# Mutational analysis of a nanobody designed against a rhodanese domain

## The starting design

The target was a rhodanese domain-containing protein from Actinomycetes, and the binder a 119-residue nanobody, numbered sequentially along its chain. All structures and binding effects described here were computed rather than measured.

Target sequence: MREVPLDALIEAHPLGATVLDVREQQEYLSGHVPGAIHIPMGEVPARLQDVPHAQPLYVICASGGRSQVSAAQLEAAGYEAVSVQEGTKGWIARGQAVVTGGSPN

Starting nanobody: EVQLLESGGGLVQPGGSLRLSCAASGRTSGIVRMAWFRQAPGKERELVSEITYRGTPFYADSVKGRFTISRDNSKNTLYLQMNSLKPEDTAVYYCNAEVFEALKLYEYWGQGTLVTVSS

Here is the predicted structure of the unmutated complex.
């Protein structure tokens, strides 16, 4: 399972990076990386058909813990997944914009 | 408006066990995630384990298989069962909670409890 620093996502995001947010619904609703697709960590193994293929797929959670589990599961299933260090909390702390609510955008 | 009170830290020999508790009080109905972090001398604070309100746990690789996080369904209390303790587990352990209220996520920290693993 590969990890990437938060700066990697910050640089890639304006270029159209594909992001999967594996937090719980309330966390996602409170603010998420713009465009992030939402699948809670516990649902990822049962919902692989809903996971986008990208090179790489950026997997994000709150602080970088849960996303390691999901990225490892996705790599084992053939996805090019990377876990984003520092998570969404880091994204917000770096002054990056977030979207609230249930829509990716 | 959430207060976190840790307990259960102390001095233990290598190979021993401790159980940490974190009692949450106040406006606890919106808790969506609780976690244990630790900070060893001279090191940055690191995530040890977390559990969501749905009961989904995460463990750092350094503690996987030795530590178990849990919540009491009837209480607002988070536990960390620490088995097979090693000197490198010596740290101040912090309870952390995230609370969803009015479409915002709020973060709360306890004051920490010291765990020392030494002969």
């Amino acid at each position: 399972m590969r990890e990437v620093p938060l700066d990697a996502l910050i640089e890639a995001h304006p270029l159209g990076a594909t992001v999967l947010d594996v937090r719980e619904q309330q966390e996602y609703l409170s603010g998420h990386v713009p465009g992030a697709i939402h699948i809670p960590m516990g649902e990822v193994p049962a919902r692989l058909q809903d996971v986008p293929h990208a090179q790489p797929l950026y997997v994000i959670c709150a602080s970088g813990g849960r996303s390691q589990v999901s990225a490892a599961q996705l790599e084992a299933a053939g996805y090019e997944a990377v876990s984003v260090q520092e998570g969404t909390k880091g994204w917000i702390a770096r002054g990056q914009a977030v979207v609230t609510g249930g829509s990716p955008n | 408006e959430v207060q976190l009170l840790e307990s259960g830290g102390g001095l233990v020999q290598p190979g021993g066990s401790l159980r940490l508790s974190c009692a949450a009080s106040g406006r606890t109905s919106g808790i969506v995630r609780m976690a244990w972090f630790r900070q060893a001398p001279g090191k940055e604070r690191e995530l040890v384990s977390e559990i969501t309100y749905r009961g989904t746990p995460f463990y750092a690789d350094s503690v996987k298989g030795r530590f178990t996080i849990s919540r009491d369904n009837s209480k607002n209390t988070l536990y960390l069962q620490m088995n097979s303790l090693k000197p490198e587990d010596t740290a101040v352990y912090y309870c952390n909670a995230e609370v969803f209220e009015a479409l915002k996520l709020y973060e709360y920290w306890g004051q920490g409890t010291l765990v020392t693993v030494s002969s």

The nanobody sat on a largely helical, polar surface. In CDR2, Glu50 formed a salt bridge with target Arg66, Arg54 formed one with Glu43, and Thr52 and Tyr53 hydrogen-bonded to Glu24 and Gln26, respectively. Thr56 and Phe58 rested against target Met41 and Gly65.

Val32 of CDR1 and Phe100 of CDR3 lay along the target helix bearing Gln26, while Glu98 and Glu107 of CDR3 both paired with target Lys89. Like charges also met, with binder Arg33 near target Arg66 and Lys89, and binder Glu98 near target Glu27. This design was the first lead, and each candidate was made from, and compared with, the current lead.

## T52S

Binder Thr52 hydrogen-bonded to target Glu24 and lay against both Glu24 and Arg66. Introducing T52S decreased the predicted affinity, and the complex could not be modelled reliably. Serine keeps the hydroxyl, so the missing methyl group may have supplied packing or oriented the hydrogen bond.

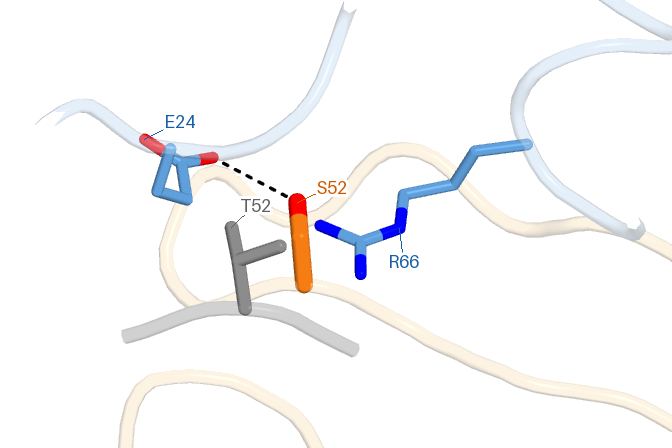
T52S beside target Glu24 and Arg66, with the old side chain in gray, the new in orange and target residues in blue. Throughout, dashed lines are the polar contacts of just the one model drawn; the text follows the consensus of the predictions, so the two can differ.

## F58L

Binder Phe58 covered target Gly65. The predictions indicated that F58L likely disfavored complex formation, with no dependable binding mode. Glycine leaves the helix backbone exposed, and a flat ring probably covers it better than branched leucine.

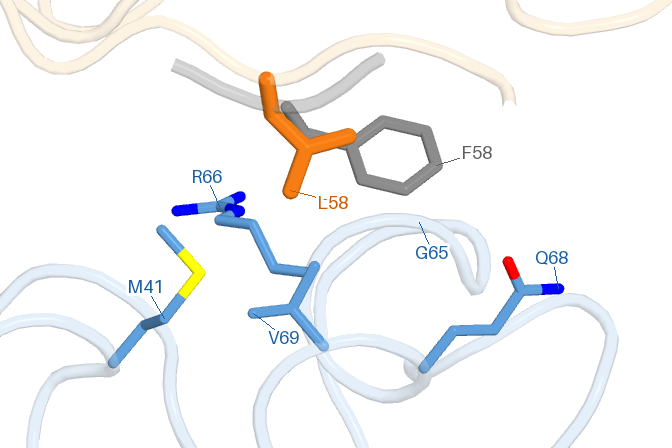
F58L with target Met41, Gly65, Arg66, Gln68 and Val69.

## E107P

Binder Glu107 formed a salt bridge with target Lys89. With E107P, predicted binding weakened sharply and the nanobody's placement became uncertain. Proline removes the charge and constrains the backbone, either of which could have unsettled CDR3.

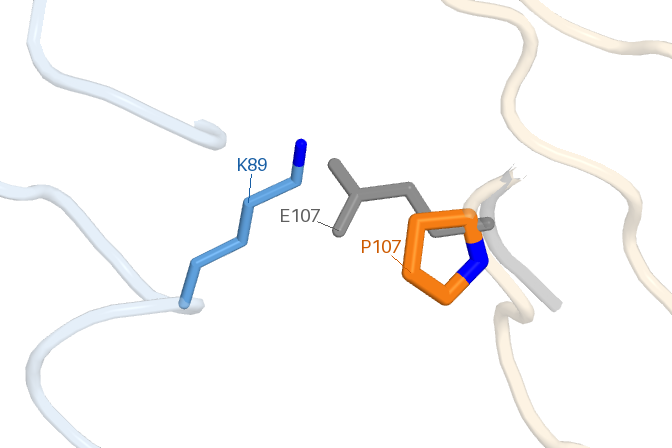
E107P overlaid on the earlier pose, beside target Lys89.

## T52D

This candidate placed an acid where binder Thr52 met target Glu24 and Arg66. With T52D present, the hold on the target was expected to loosen greatly, and no reliable complex emerged. Repulsion from Glu24 plausibly outweighed any attraction to Arg66.

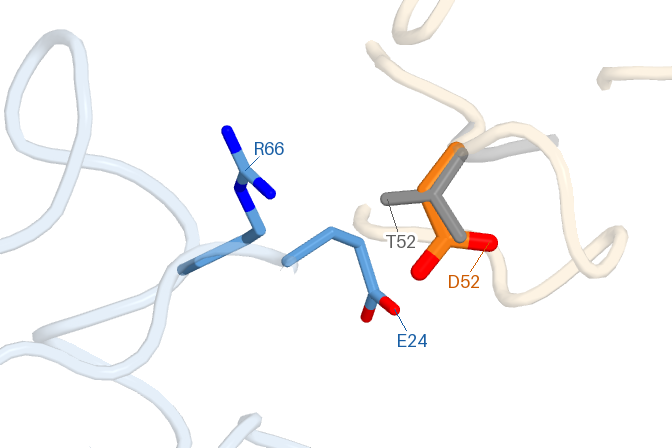
T52D between target Glu24 and Arg66.

## R54K

Binder Arg54 lay against target Glu24 and paired with Glu43. The computed effect of R54K on affinity was detrimental, and the geometry was left in doubt. Lysine retains the charge, suggesting that arginine's reach and broad guanidinium group mattered between these acids.

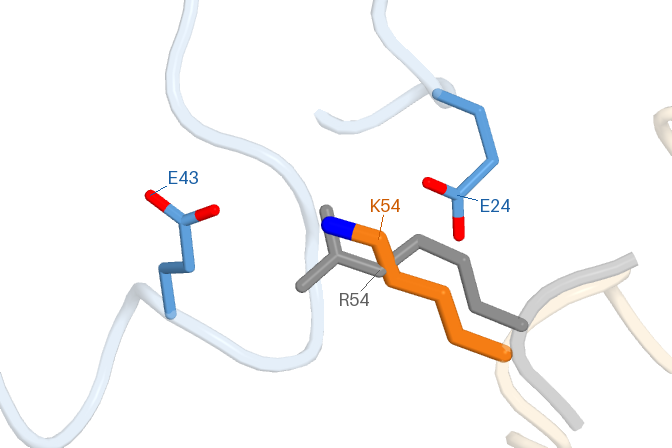
R54K with target Glu24 and Glu43.

## E107D

Here the binder glutamate paired with target Lys89 was shortened by one methylene. Introducing E107D increased the predicted affinity. Asp107 kept the salt bridge, and binder Phe58 gained contact with target Gln68. A less flexible acid may pair at lower entropic cost, although the contacts did not establish this. The candidate became the current lead.

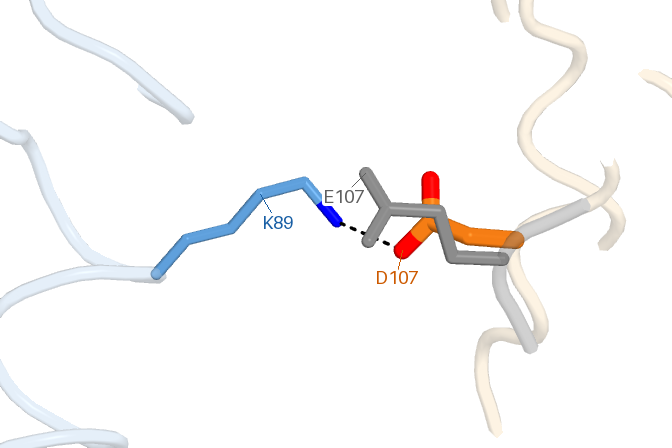
E107D beside target Lys89.

## F58L on the E107D background

Binder Phe58 now touched both Gly65 and Gln68 of the target. In this setting, F58L was predicted to disfavor complex formation strongly, and leucine again gave no trustworthy model. It presumably could not replace the ring's broad contact with the helix.

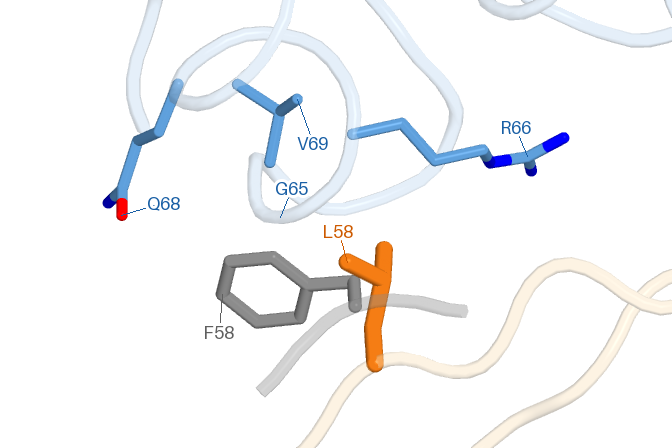
F58L with target Gly65, Arg66, Gln68 and Val69.

## V32Y

Binder Val32 rested against target Gln26. With V32Y, computed binding weakened markedly, leaving no well-defined pose. Tyrosine may have been too large for the space beside this helix.

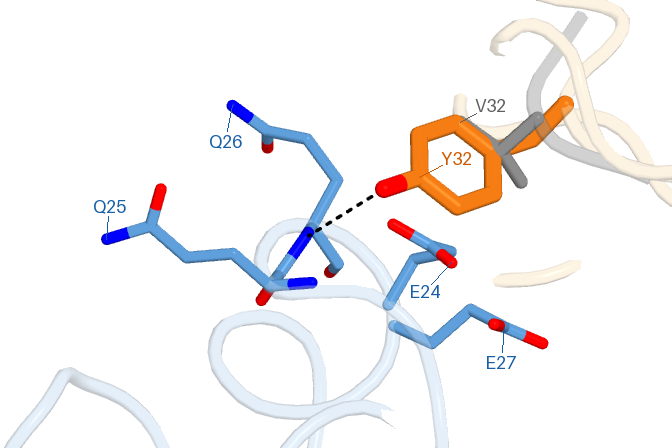
V32Y with target Glu24, Gln25, Gln26 and Glu27.

## L105F

Binder Leu105, in CDR3, contacted target Glu27 and Ser30 in the current lead. Given L105F, the nanobody's grip was expected to loosen considerably, and its position was unresolved. A rigid ring may have fitted this polar helix face less readily than leucine.

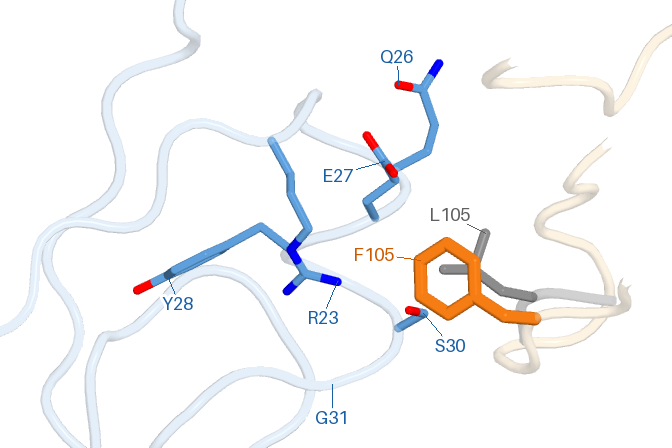
L105F overlaid on the earlier pose, near target Gln26, Glu27 and Ser30.

## L105K

The same leucine, against target Glu27 and Ser30, was next replaced with lysine. Essentially no effect on affinity was expected from L105K. The pose changed, however: Lys105 formed a salt bridge with target Glu80 and approached the like charge of Arg2. The result therefore did not show that lysine suited the original site, and the mutation was not retained.

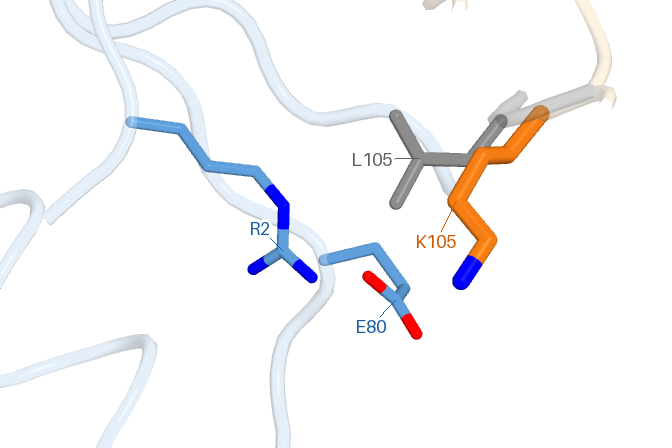
L105K with target Arg2 and Glu80, the previous binder overlaid on the new pose.

## T56S

Binder Thr56 lay against target Met41. Introducing T56S raised the modelled affinity, although Ser56 only grazed Met41 and Gly42. Removing a methyl group might have eased crowding, but no new contact explained the gain. The current lead became T56S/E107D.

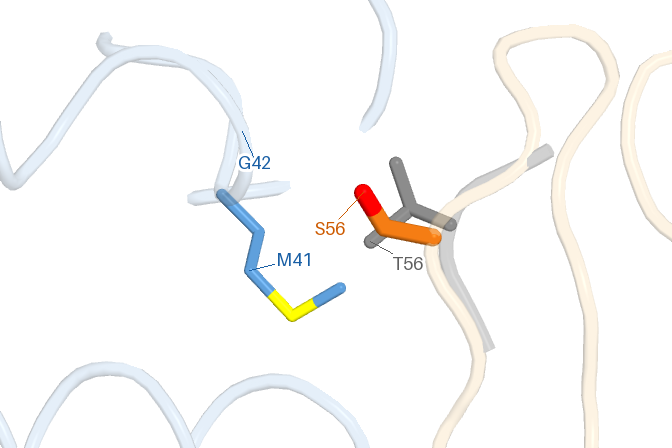
T56S beside target Met41 and Gly42.

## F100H

Binder Phe100 contacted target Gln26 and Ser30. According to the predictions, F100H strongly disfavored complex formation, and no convincing arrangement was found. Histidine is smaller and more polar, so it probably shielded this helix surface less effectively.

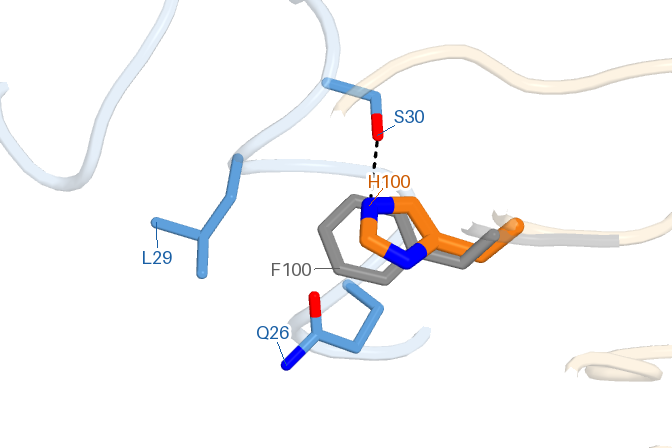
F100H with target Gln26, Leu29 and Ser30.

## V32L

Binder Val32 touched target Gln26 and Glu27 in the current lead. With V32L, predicted binding fell steeply and the interface could not be defined. Like the tyrosine result, this suggested little room for a side chain longer than valine.

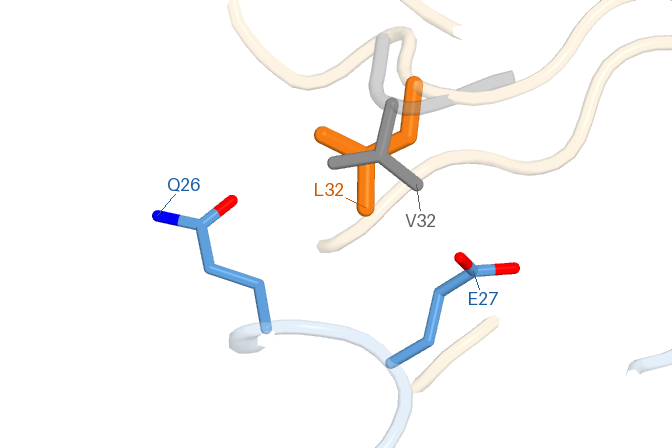
V32L beside target Gln26 and Glu27.

## E50I

Binder Glu50 engaged target Arg66 through packing, a salt bridge and a hydrogen bond to its backbone. Once E50I was present, the hold was predicted to slacken greatly, with no credible pose. Isoleucine can make neither polar interaction and probably left the arginine's charge poorly compensated.

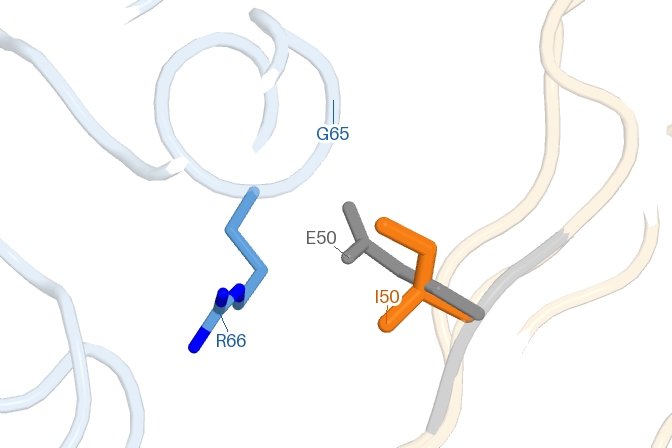
E50I overlaid on the earlier pose, with target Gly65 and Arg66.

## F58L on the T56S/E107D background

Binder Phe58 still lay over target Gly65 and Gln68. The predicted effect of F58L was severely detrimental, and the complex was again uncertain. The nearby serine had evidently not relieved the apparent need for a ring.

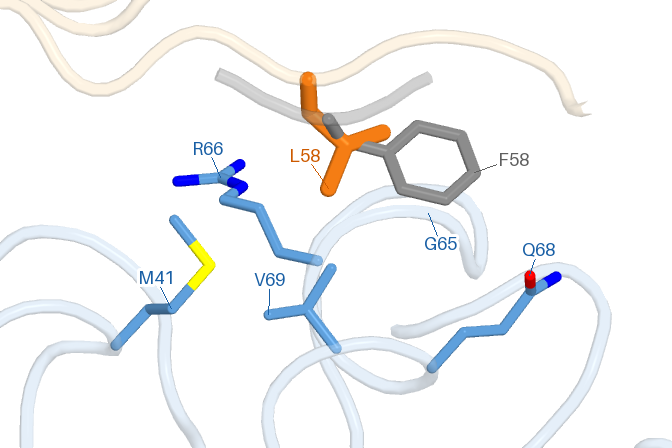
F58L with target Met41, Gly65, Arg66, Gln68 and Val69.

## P57F

Binder Pro57 made only marginal contact with target Met41. Introducing P57F greatly increased the predicted affinity. Phe57 merely brushed Met41 and Val69, while binder Ser56 settled against Met41. These contacts seemed too slight to explain the gain; replacing proline may instead have let CDR2 adopt a better shape. The current lead became T56S/P57F/E107D.

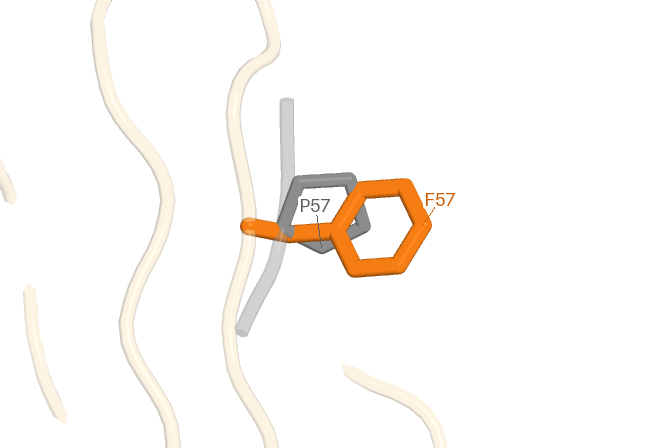
P57F, with no target residue close enough to be drawn.

## V32N

Binder Val32 sat against target Gln26. In the models, V32N likely disfavored complex formation. Asn32 contacted and hydrogen-bonded to target Glu27, and binder Leu105 gained contact with Ser30. However, binder Tyr53 lost its hydrogen bond and packing with Gln26, and Glu98 its packing with Lys89. The new polar interaction apparently did not repay these losses.

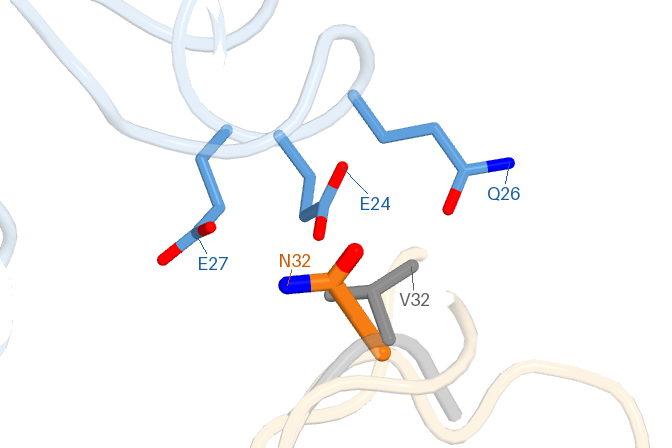
V32N with target Glu24, Gln26 and Glu27.

## F58Y

This candidate added a hydroxyl to binder Phe58, over target Gly65 and Gln68. With F58Y, predicted binding held roughly steady. Tyr58 kept those contacts, reached Val69 and hydrogen-bonded to Gln68. The ring seemed to be what mattered, with the new bond perhaps only offsetting the hydroxyl's desolvation. Phenylalanine was retained.

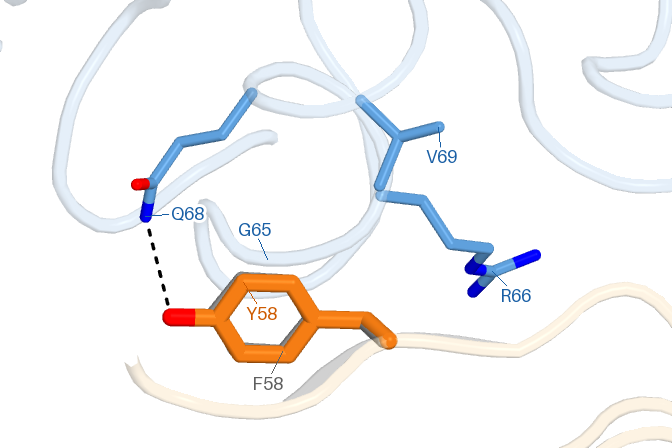
F58Y with target Gly65, Arg66, Gln68 and Val69.

## The resulting design

The best design was T56S/P57F/E107D, which had a confidently modelled interface and was predicted to bind far better than the starting nanobody.

Final nanobody: EVQLLESGGGLVQPGGSLRLSCAASGRTSGIVRMAWFRQAPGKERELVSEITYRGSFFYADSVKGRFTISRDNSKNTLYLQMNSLKPEDTAVYYCNAEVFEALKLYDYWGQGTLVTVSS

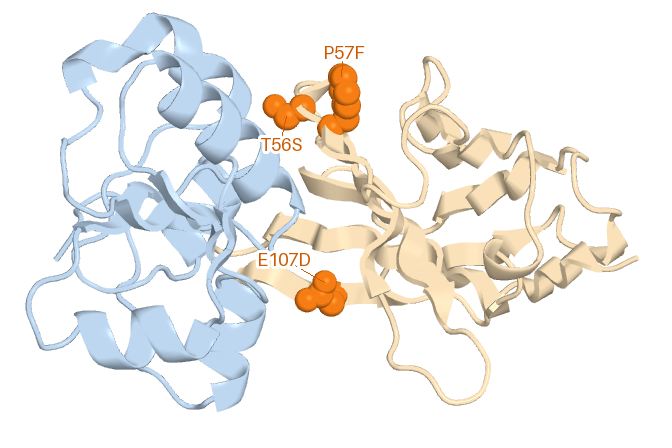
The final complex, with the target in pale blue, the binder in pale orange and the mutated side chains as orange spheres.

## What this target wants from a binder

The predictions favored matched polar partners: binder Glu50 for target Arg66, Thr52 for Glu24, Arg54 for Glu24 and Glu43, and an acid at 107, preferably aspartate, for Lys89. Binder Tyr53 and Glu98 also engaged target Gln26 and Lys89, respectively, but were never varied.

Against the target's helices, the models preferred an aromatic ring at binder position 58 over Gly65 and Gln68, phenylalanine at 100 along Gln26, Leu29 and Ser30, and compact valine at 32. Near target Met41, they favored serine at 56 and, most strongly, phenylalanine at 57, possibly through loop shape.

They disfavored removing the acids at binder positions 50 or 107, placing an acid at 52 beside target Glu24, and adding bulk at 32 or 105. Even the conservative T52S and R54K lowered predicted affinity, and an added hydrogen bond did not by itself bring a gain.